The surface this antibody Fv covers on its target, a lipocalin-like domain-containing protein from Paenibacillus, comprises the N-terminal segment, a short loop and neighbouring strands. Every structure and binding effect described here is computed, and none is measured.

Target sequence: MKQLQKEVFGIWRHSYEEDDEDITVFRPAGYSFAPSRGRDRLEIKPDGTFERSVPARGDGLDTISGEWKLEENNQIKFNYDSKGSSPQKVEITECSDDILKVRKV

Starting design: VH: EVQLLESGGGLVQPGGSLRLSCAASGFTISKNHMSWVRQAPGKGLEWVSAILPVSGDTYYADSVKGRFTISRDNSKNTLYLQMNSLRAEDTAVYYCAKGGVYLDYWGQGTLVTVSS VL: DIQMTQSPSSLSASVGDRVTITCRASQSVSDLLNWYQQKPGKAPKLLIYAVDYLQSGVPSRFSGSGSGTDFTLTISSLQPEDFATYYCQQFYYNERLTFGQGTKVEIK

Modelled complex:
Amino acid sequence: MKQLQKEVFGIWRHSYEEDDEDITVFRPAGYSFAPSRGRDRLEIKPDGTFERSVPARGDGLDTISGEWKLEENNQIKFNYDSKGSSPQKVEITECSDDILKVRKV
Amino acid sequence: EVQLLESGGGLVQPGGSLRLSCAASGFTISKNHMSWVRQAPGKGLEWVSAILPVSGDTYYADSVKGRFTISRDNSKNTLYLQMNSLRAEDTAVYYCAKGGVYLDYWGQGTLVTVSS
Amino acid sequence: DIQMTQSPSSLSASVGDRVTITCRASQSVSDLLNWYQQKPGKAPKLLIYAVDYLQSGVPSRFSGSGSGTDFTLTISSLQPEDFATYYCQQFYYNERLTFGQGTKVEIK
Repeated sequence: MKQLQKEVFGIWRHSYEEDDEDITVFRPAGYSFAPSRGRDRLEIKPDGTFERSVPARGDGLDTISGEWKLEENNQIKFNYDSKGSSPQKVEITECSDDILKVRKV
Repeated sequence: EVQLLESGGGLVQPGGSLRLSCAASGFTISKNHMSWVRQAPGKGLEWVSAILPVSGDTYYADSVKGRFTISRDNSKNTLYLQMNSLRAEDTAVYYCAKGGVYLDYWGQGTLVTVSS
Repeated sequence: DIQMTQSPSSLSASVGDRVTITCRASQSVSDLLNWYQQKPGKAPKLLIYAVDYLQSGVPSRFSGSGSGTDFTLTISSLQPEDFATYYCQQFYYNERLTFGQGTKVEIK
């Protein structure tokens, strides 16, 4: 059984250049990214909440939040505060102070 | 200032029922992970139940599943624990606590004694 | 079933001593290990979260370490106000929290 690591807490930014099929790759906020118009931001917090910033229509970023729940097999389920948003579940496939990789389930 | 105040403890016979309340102030109960934790006299801490803020999903320790129900009243900012089919081994101080992976705020506790 | 075993169950030490309390998990399911202090007649108080982060207001003489299944709480120089029972607690899937049995620290 894979274990949840404390390094999961913090701010992650989507490194879409490193994505591979169903694997989404995140790097820490201080990572040297190539120039981009926007990158998803994900903050996972130890109080059981999270925030996500995603590209908005036209310009800027939308910040959405909710709760996260650890499930078996190192999976995390995200429930959004916003009405009508479906829960999302991912498996953490790699987590360190330098990288976070997740697989959509 | 975050505060949690439990009430509703007392003496009850085996097989009886009791409802505990936890009045919260300084934060919104429906936006936070909430737990009940109990401590039998002279013993350690035992997690009892939790309720998630967004989904409202509930979780229970195996020792109380089917007998205890956690709930909340968001208009009163109050958490509840309905305890049915009480047993002697349920005798404990019951704490209300706030937090996710750790519990950073605790109430003072309320004593439940189950005895004939 | 994840079980948390603390050692020792009790200890006596003098003011100024270095005190070490260990916590062992029966399986490694997370590194989200927390420590609480409980004084007689009072609710527990969070000391350390996520292995080694000090909670606000906790003196720097308290520290945590460990990973996998073995975790340690250290008090570098024991003070009279540190008389208490200490609990470790692990978080794992389905919102479960599991506490160790406790370690009672008495000041000689």

Numbering is sequential along each chain. Binder residues are marked VH or VL, and unmarked residues are the target's. Each trial modifies the reference, the best design so far.

Trial 1 puts tyrosine in place of VH Leu52, which lies against Glu67, and isoleucine in place of VL Val29, whose backbone hydrogen-bonds to that of Leu4. Predicted association is strongly disfavored relative to the reference. No reliable pose emerges, and the contacts do not explain why.

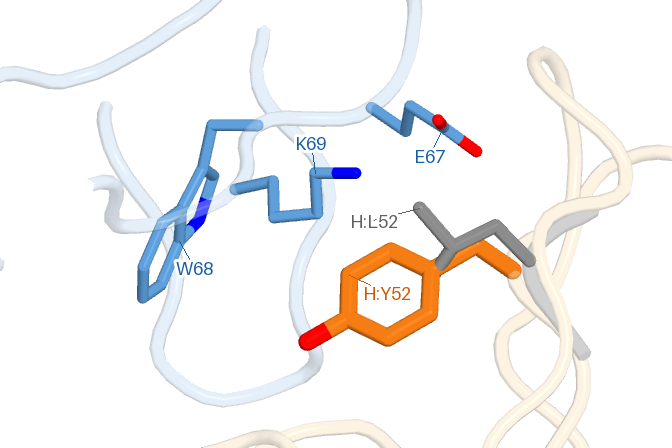
Tyrosine in place of VH Leu52 near Glu67, Trp68 and Lys69, with the old side chain gray, the new orange and the target blue. Each close-up shows one of several predicted models, with close polar atoms joined by dashes; the text counts only contacts that most of the models share.

Trial 2 pairs tyrosine in place of VH Leu52 with phenylalanine in place of VH Pro53, both CDR-H2 residues touching Glu67. Interaction is expected to be disfavored. The rings additionally reach Lys69, Thr49 and Gly66, but VH Val101 loses Phe9 and its backbone bond to Pro46, which may outweigh those gains.

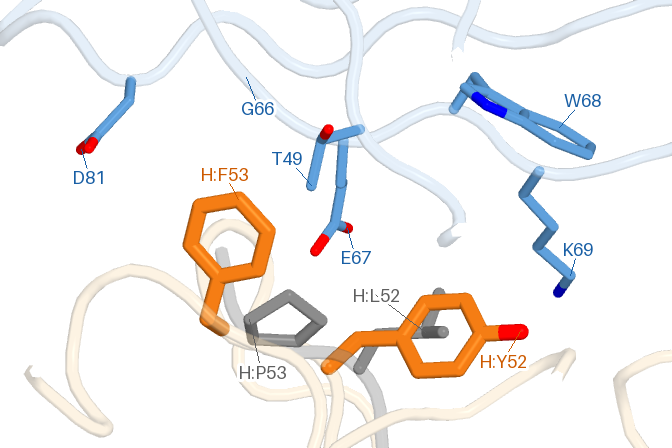
Tyrosine and phenylalanine at VH 52 and 53, with Thr49, Glu67 and Lys69.

Trial 3 combines phenylalanine in place of VH Pro53, beside Glu67, with isoleucine in place of VH Val101, which contacts Phe9, Pro46 and Trp68 from CDR-H3. In predicted binding, this design is superior and becomes the reference. VH Phe53 adds Thr49 and a backbone hydrogen bond to Glu67, VH Ile101 meets Asp47 and Trp68, and VH Lys31 gains a salt bridge to Asp81. The larger nonpolar side chains may jointly fit better.

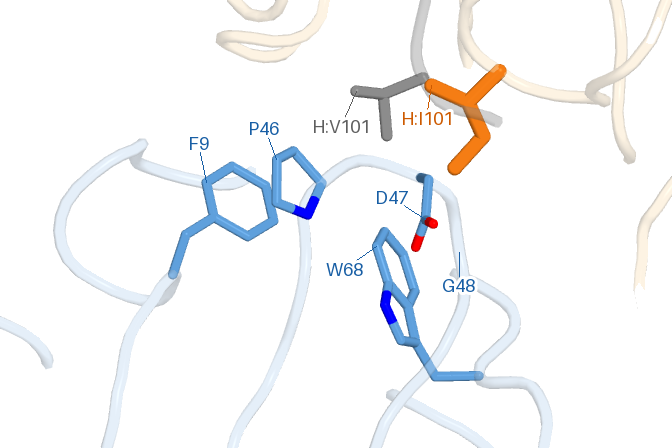
Isoleucine in place of VH Val101, with Phe9, Pro46, Asp47 and Trp68.

Trial 4 introduces glutamate in place of both VH Ile101, against Asp47 and Trp68, and VL Asp52, salt-bridged to Lys6. The computed effect is highly unfavorable, leaving no dependable pose. A carboxylate between an aspartate and an aromatic ring is a plausible cause, though the VL substitution may contribute.

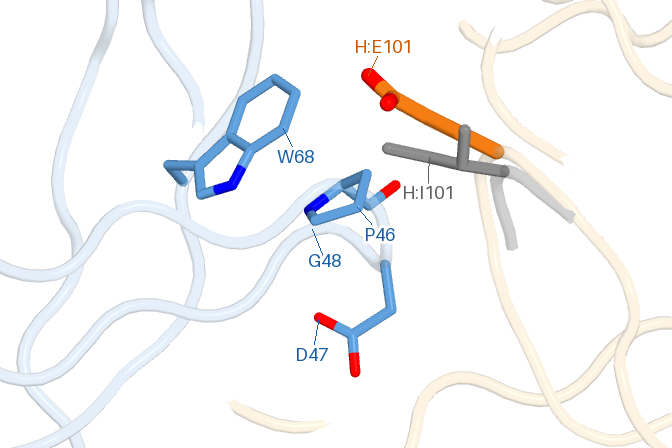
Glutamate in place of VH Ile101, overlaid on the reference pose near Asp47 and Trp68.

Trial 5 puts tyrosine in place of VH Leu52, still against Glu67, and histidine in place of VL Phe91, now without steady contact. Predicted association is favored, and both enter the reference. VH Tyr52 spans Glu67 and Lys69, VH Ile101 gains Gly48, and VL His91 makes no steady contact. Given the earlier trials, the tyrosine's value apparently depends on accompanying residues.

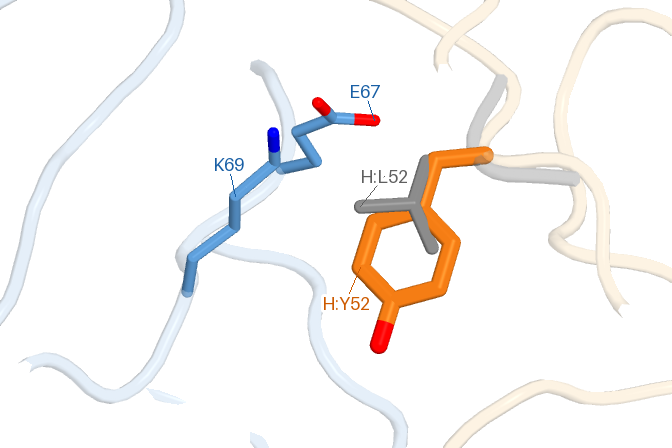
Tyrosine in place of VH Leu52, with Glu67 and Lys69.

Trial 6 tests proline in place of VH Asp57, salt-bridged to Lys69, and threonine in place of VH Ile101, against Gly48 and Trp68. Interaction is predicted to be strongly disfavored, and the pose is uncertain. Losing either the charge pair or the nonpolar bulk could be responsible.

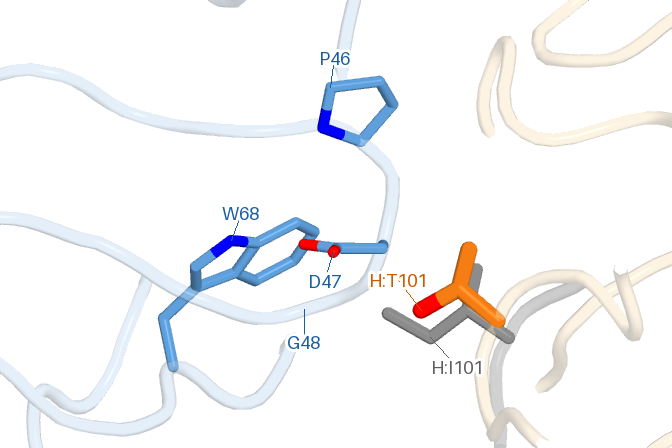
Threonine in place of VH Ile101, overlaid on the reference pose near Gly48 and Trp68.

Trial 7 places asparagine at VH Lys31, the partner of Asp81, and arginine at VL Asp31, which hydrogen-bonds to the backbone of Leu4 and Lys6 and lies near Glu7. The binder is predicted to be far inferior, with no trustworthy pose. Arginine might complement Glu7, but it cannot accept hydrogen bonds as aspartate does, and asparagine forfeits a salt bridge.

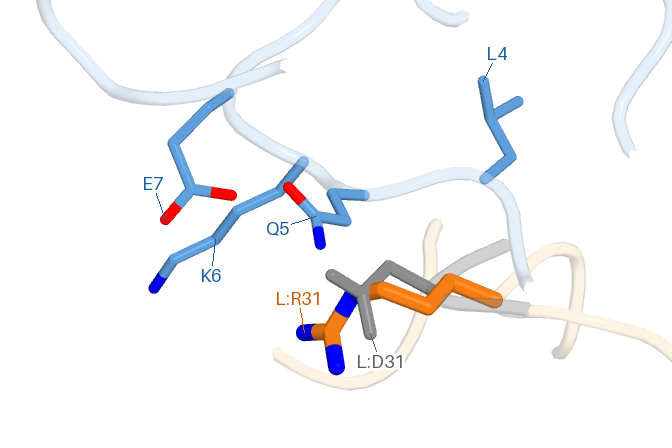
Arginine in place of VL Asp31, with Leu4, Gln5, Lys6 and Glu7.

Trial 8 puts valine in place of VL Leu32, which touches Leu4, Phe9 and Trp68, and threonine in place of VL Tyr92, which grazes Leu70. The modelled effect is roughly neutral, so the reference stands. Valine retains only Phe9, and the VH Asp57 salt bridge disappears. A threonine hydrogen bond to Gln3 and VL His91 contacts with Trp68 and Leu70 may compensate.

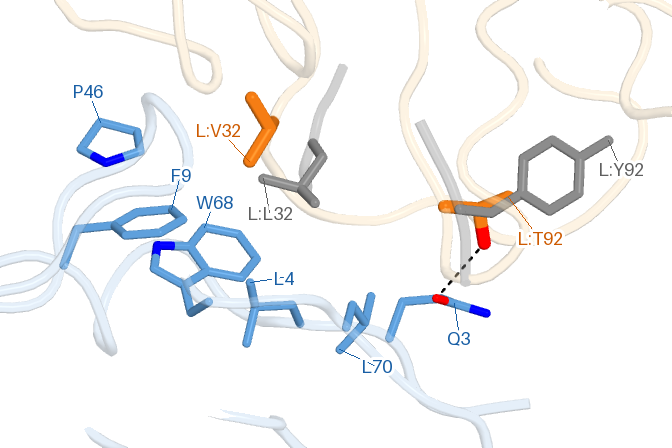
Valine and threonine at VL 32 and 92, with Gln3, Leu4, Phe9, Trp68 and Leu70.

Trial 9 introduces glutamine in place of VH Asp57, salt-bridged to Lys69, and valine in place of VL Glu95, which rests against that lysine. Predicted association is strongly disfavored, and no pose is well defined. Removing both acids probably leaves the lysine's charge poorly complemented.

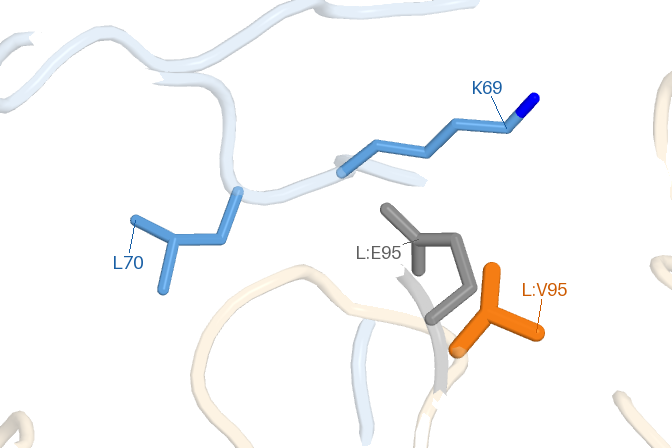
Valine in place of VL Glu95, overlaid on the reference pose near Lys69 and Leu70.

Trial 10 tests isoleucine in place of VL Val29, now just brushing Gln3, and phenylalanine in place of VL Tyr93, which covers Leu70, Glu71 and Glu72 and hydrogen-bonds to the last. Interaction is expected to be essentially unaffected, and neither is kept. Isoleucine stays peripheral, while phenylalanine preserves the packing, suggesting that the hydroxyl is dispensable.

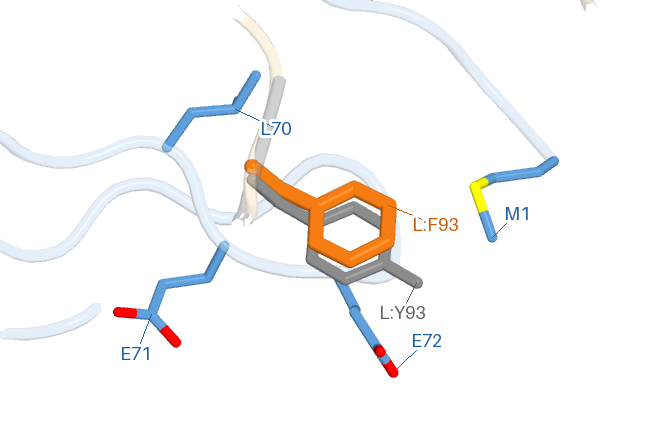
Phenylalanine in place of VL Tyr93, with Leu70, Glu71 and Glu72.

Trial 11 puts tyrosine in place of VH Lys31 and isoleucine in place of VH Asp57, the salt-bridge partners of Asp81 and Lys69 respectively. Predicted binding is inferior to the reference. Neither new residue holds a steady contact, so the lost charge pairs are the likely cost.

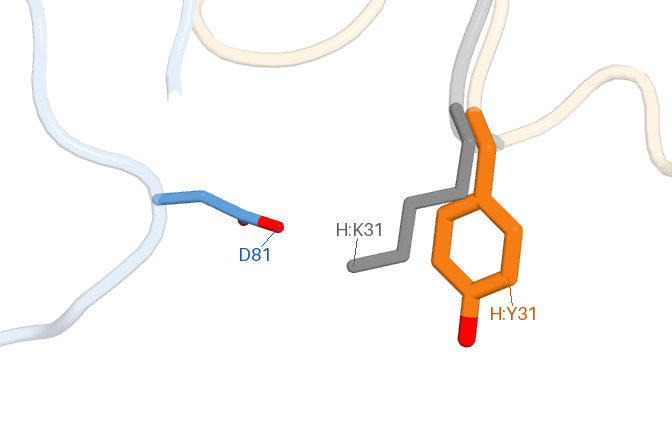
Tyrosine in place of VH Lys31, with Asp81.

Trial 12 combines valine in place of VL Tyr49, a framework residue against Pro46, with tryptophan in place of VL Asp52, salt-bridged to Lys6. The computed effect is highly unfavorable. Both positions still touch their partners, but the salt bridge passes to VL Asp31 and VH Ile101 loses Trp68. The latter may matter, though the contacts only partly explain so large a decline.

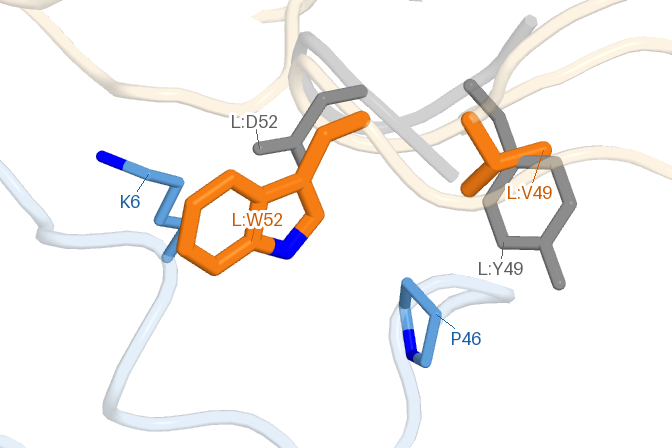
Valine and tryptophan at VL 49 and 52, with Lys6 and Pro46.

Trial 13 puts tryptophan in place of VH Tyr52, across Glu67 and Lys69, and phenylalanine in place of VH Tyr102, against Pro46 and Asp47. Predicted association is on par with the reference, which is retained. Both rings keep these contacts, suggesting that either site accepts another aromatic.

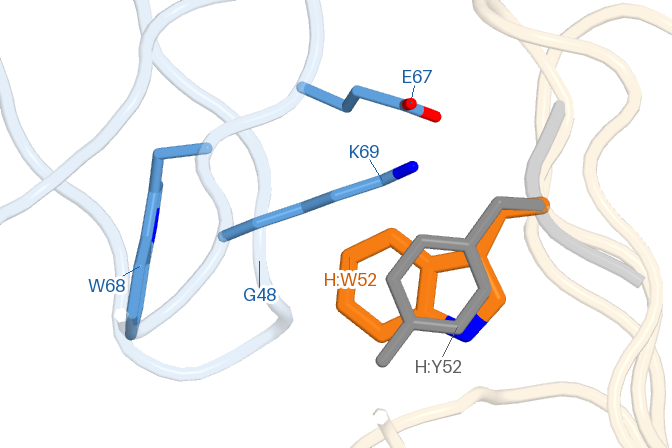
Tryptophan in place of VH Tyr52, with Glu67 and Lys69.

Trial 14 introduces arginine in place of VL Tyr53, which skims Lys6 and Phe9, and glutamine in place of VL Glu95, against Lys69. Interaction is predicted to be favored, and both join the reference. Arginine hydrogen-bonds to the Phe9 backbone, and glutamine to the Leu70 backbone while still touching Lys69. Both side chains can donate to exposed carbonyls, a plausible source of the gain.

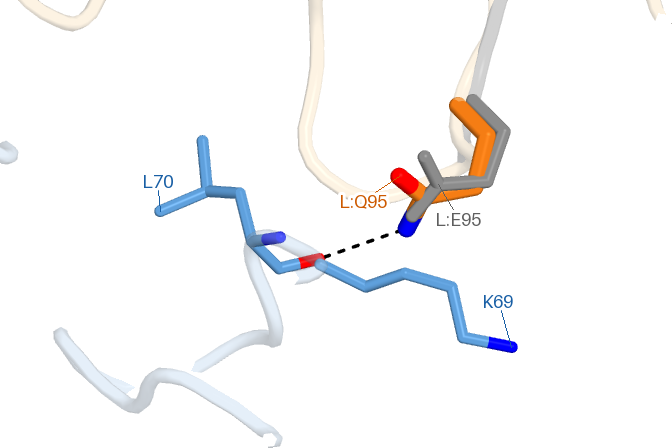
Glutamine in place of VL Glu95, with Lys69 and Leu70.

Trial 15 tests aspartate in place of VH Ser55, hydrogen-bonded to Glu67, and tyrosine in place of VL Leu32, amid Leu4, Phe9 and Trp68. The binder is predicted to be far inferior and lacks a convincing pose. Aspartate may repel Glu67, and tyrosine may overfill the hydrophobic patch.

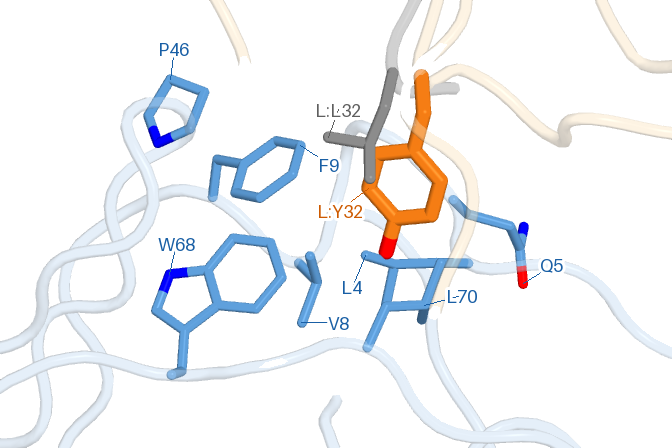
Tyrosine in place of VL Leu32, overlaid on the reference pose near Leu4, Phe9 and Trp68.

Trial 16 puts serine in place of VH Val54, which contacts Gly66, Glu67, Asn79 and Asp81, and tyrosine in place of VH Asp57, paired with Lys69. The modelled effect is highly unfavorable, with the pose unresolved. Reduced packing, the missing charge or both could account for it.

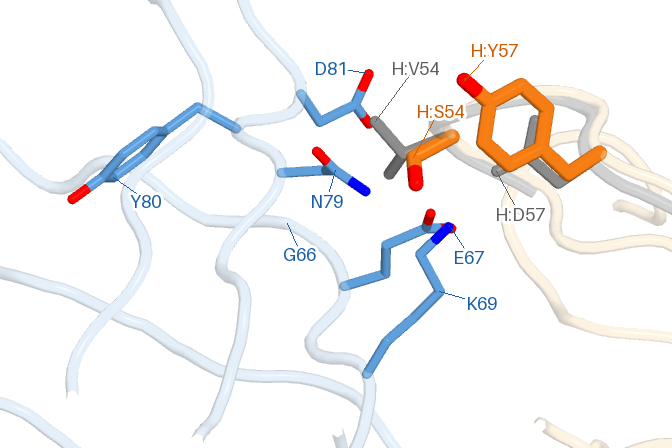
Serine and tyrosine at VH 54 and 57, overlaid on the reference pose near Glu67, Lys69 and Asn79.

Trial 17 combines phenylalanine in place of VL Leu33, which has no steady contact, with glycine in place of VL Gln95, which touches Lys69 and bonds to the Leu70 backbone. Predicted association is about level with the reference, which stays. Neither new residue steadily engages the target, so the glutamine's hydrogen bond appears inessential.

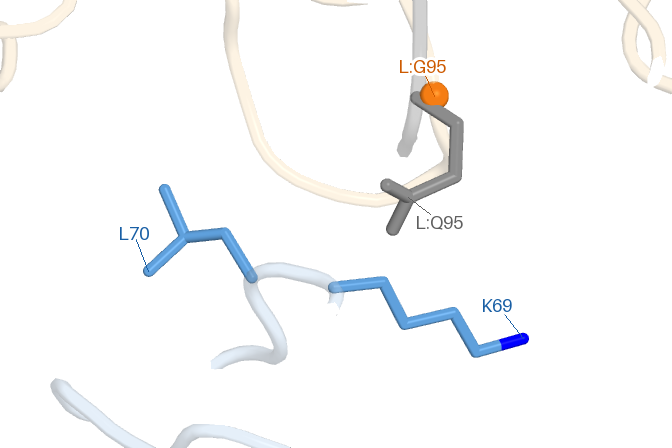
Glycine in place of VL Gln95, with Lys69 and Leu70.

Trial 18 introduces asparagine in place of VH Ser55, hydrogen-bonded to Glu67, and histidine in place of VL Tyr93, which covers Leu70 to Glu72. Interaction is expected to be disfavored. Asparagine merely brushes Glu67 and Asn79, and histidine loses Glu71 and the bond to Glu72. Since phenylalanine also lacks that bond, the lost serine bonds or smaller ring are likelier causes.

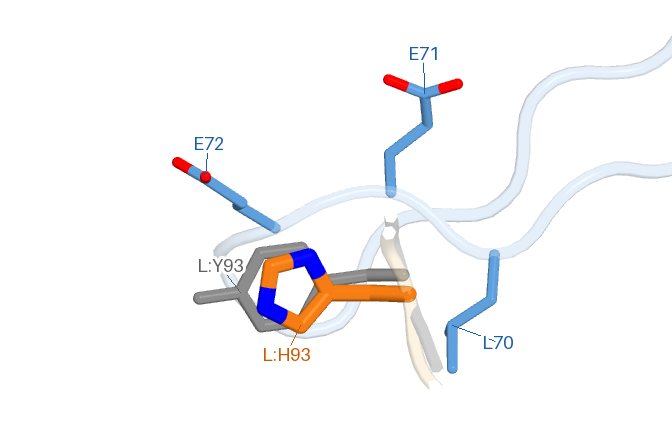
Histidine in place of VL Tyr93, with Leu70, Glu71 and Glu72.

The best design overall is that of trial 14, predicted to bind far better than the start. It carries VH Tyr52, Phe53 and Ile101, and VL Arg53, His91 and Gln95.

Final design: VH: EVQLLESGGGLVQPGGSLRLSCAASGFTISKNHMSWVRQAPGKGLEWVSAIYFVSGDTYYADSVKGRFTISRDNSKNTLYLQMNSLRAEDTAVYYCAKGGIYLDYWGQGTLVTVSS VL: DIQMTQSPSSLSASVGDRVTITCRASQSVSDLLNWYQQKPGKAPKLLIYAVDRLQSGVPSRFSGSGSGTDFTLTISSLQPEDFATYYCQQHYYNQRLTFGQGTKVEIK

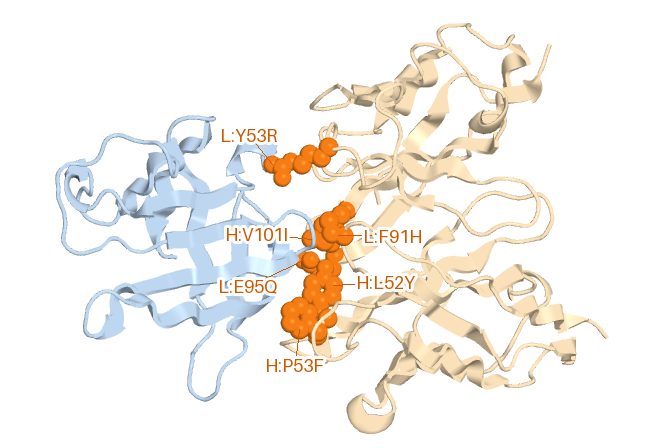
The final complex, with the target pale blue, the binder pale orange and substituted side chains as orange spheres.

Because substitutions come in pairs, individual preferences remain inferences. Along the strand bearing Glu67 and Lys69, the predictions favor aromatics at VH 52 and 53, valine at VH 54 and a small hydrogen-bonding serine at VH 55, with VH Lys31 and VH Asp57 complementing Asp81 and Lys69. Around Phe9 and Trp68 they favor aliphatic side chains at VH 101 and VL 32. They also favor aromatics at VH 102 and VL 49 against Pro46, tyrosine or phenylalanine at VL 93 over Leu70 to Glu72, aspartates at VL 31 and 52 near Lys6, and a hydrogen-bond donor at VL 53, while VL 95 is more permissive. The changes to avoid are polar residues at VH 101, acids facing Asp47 or Glu67, a bulky ring at VL 32, and removal of the charges that pair with the target's own.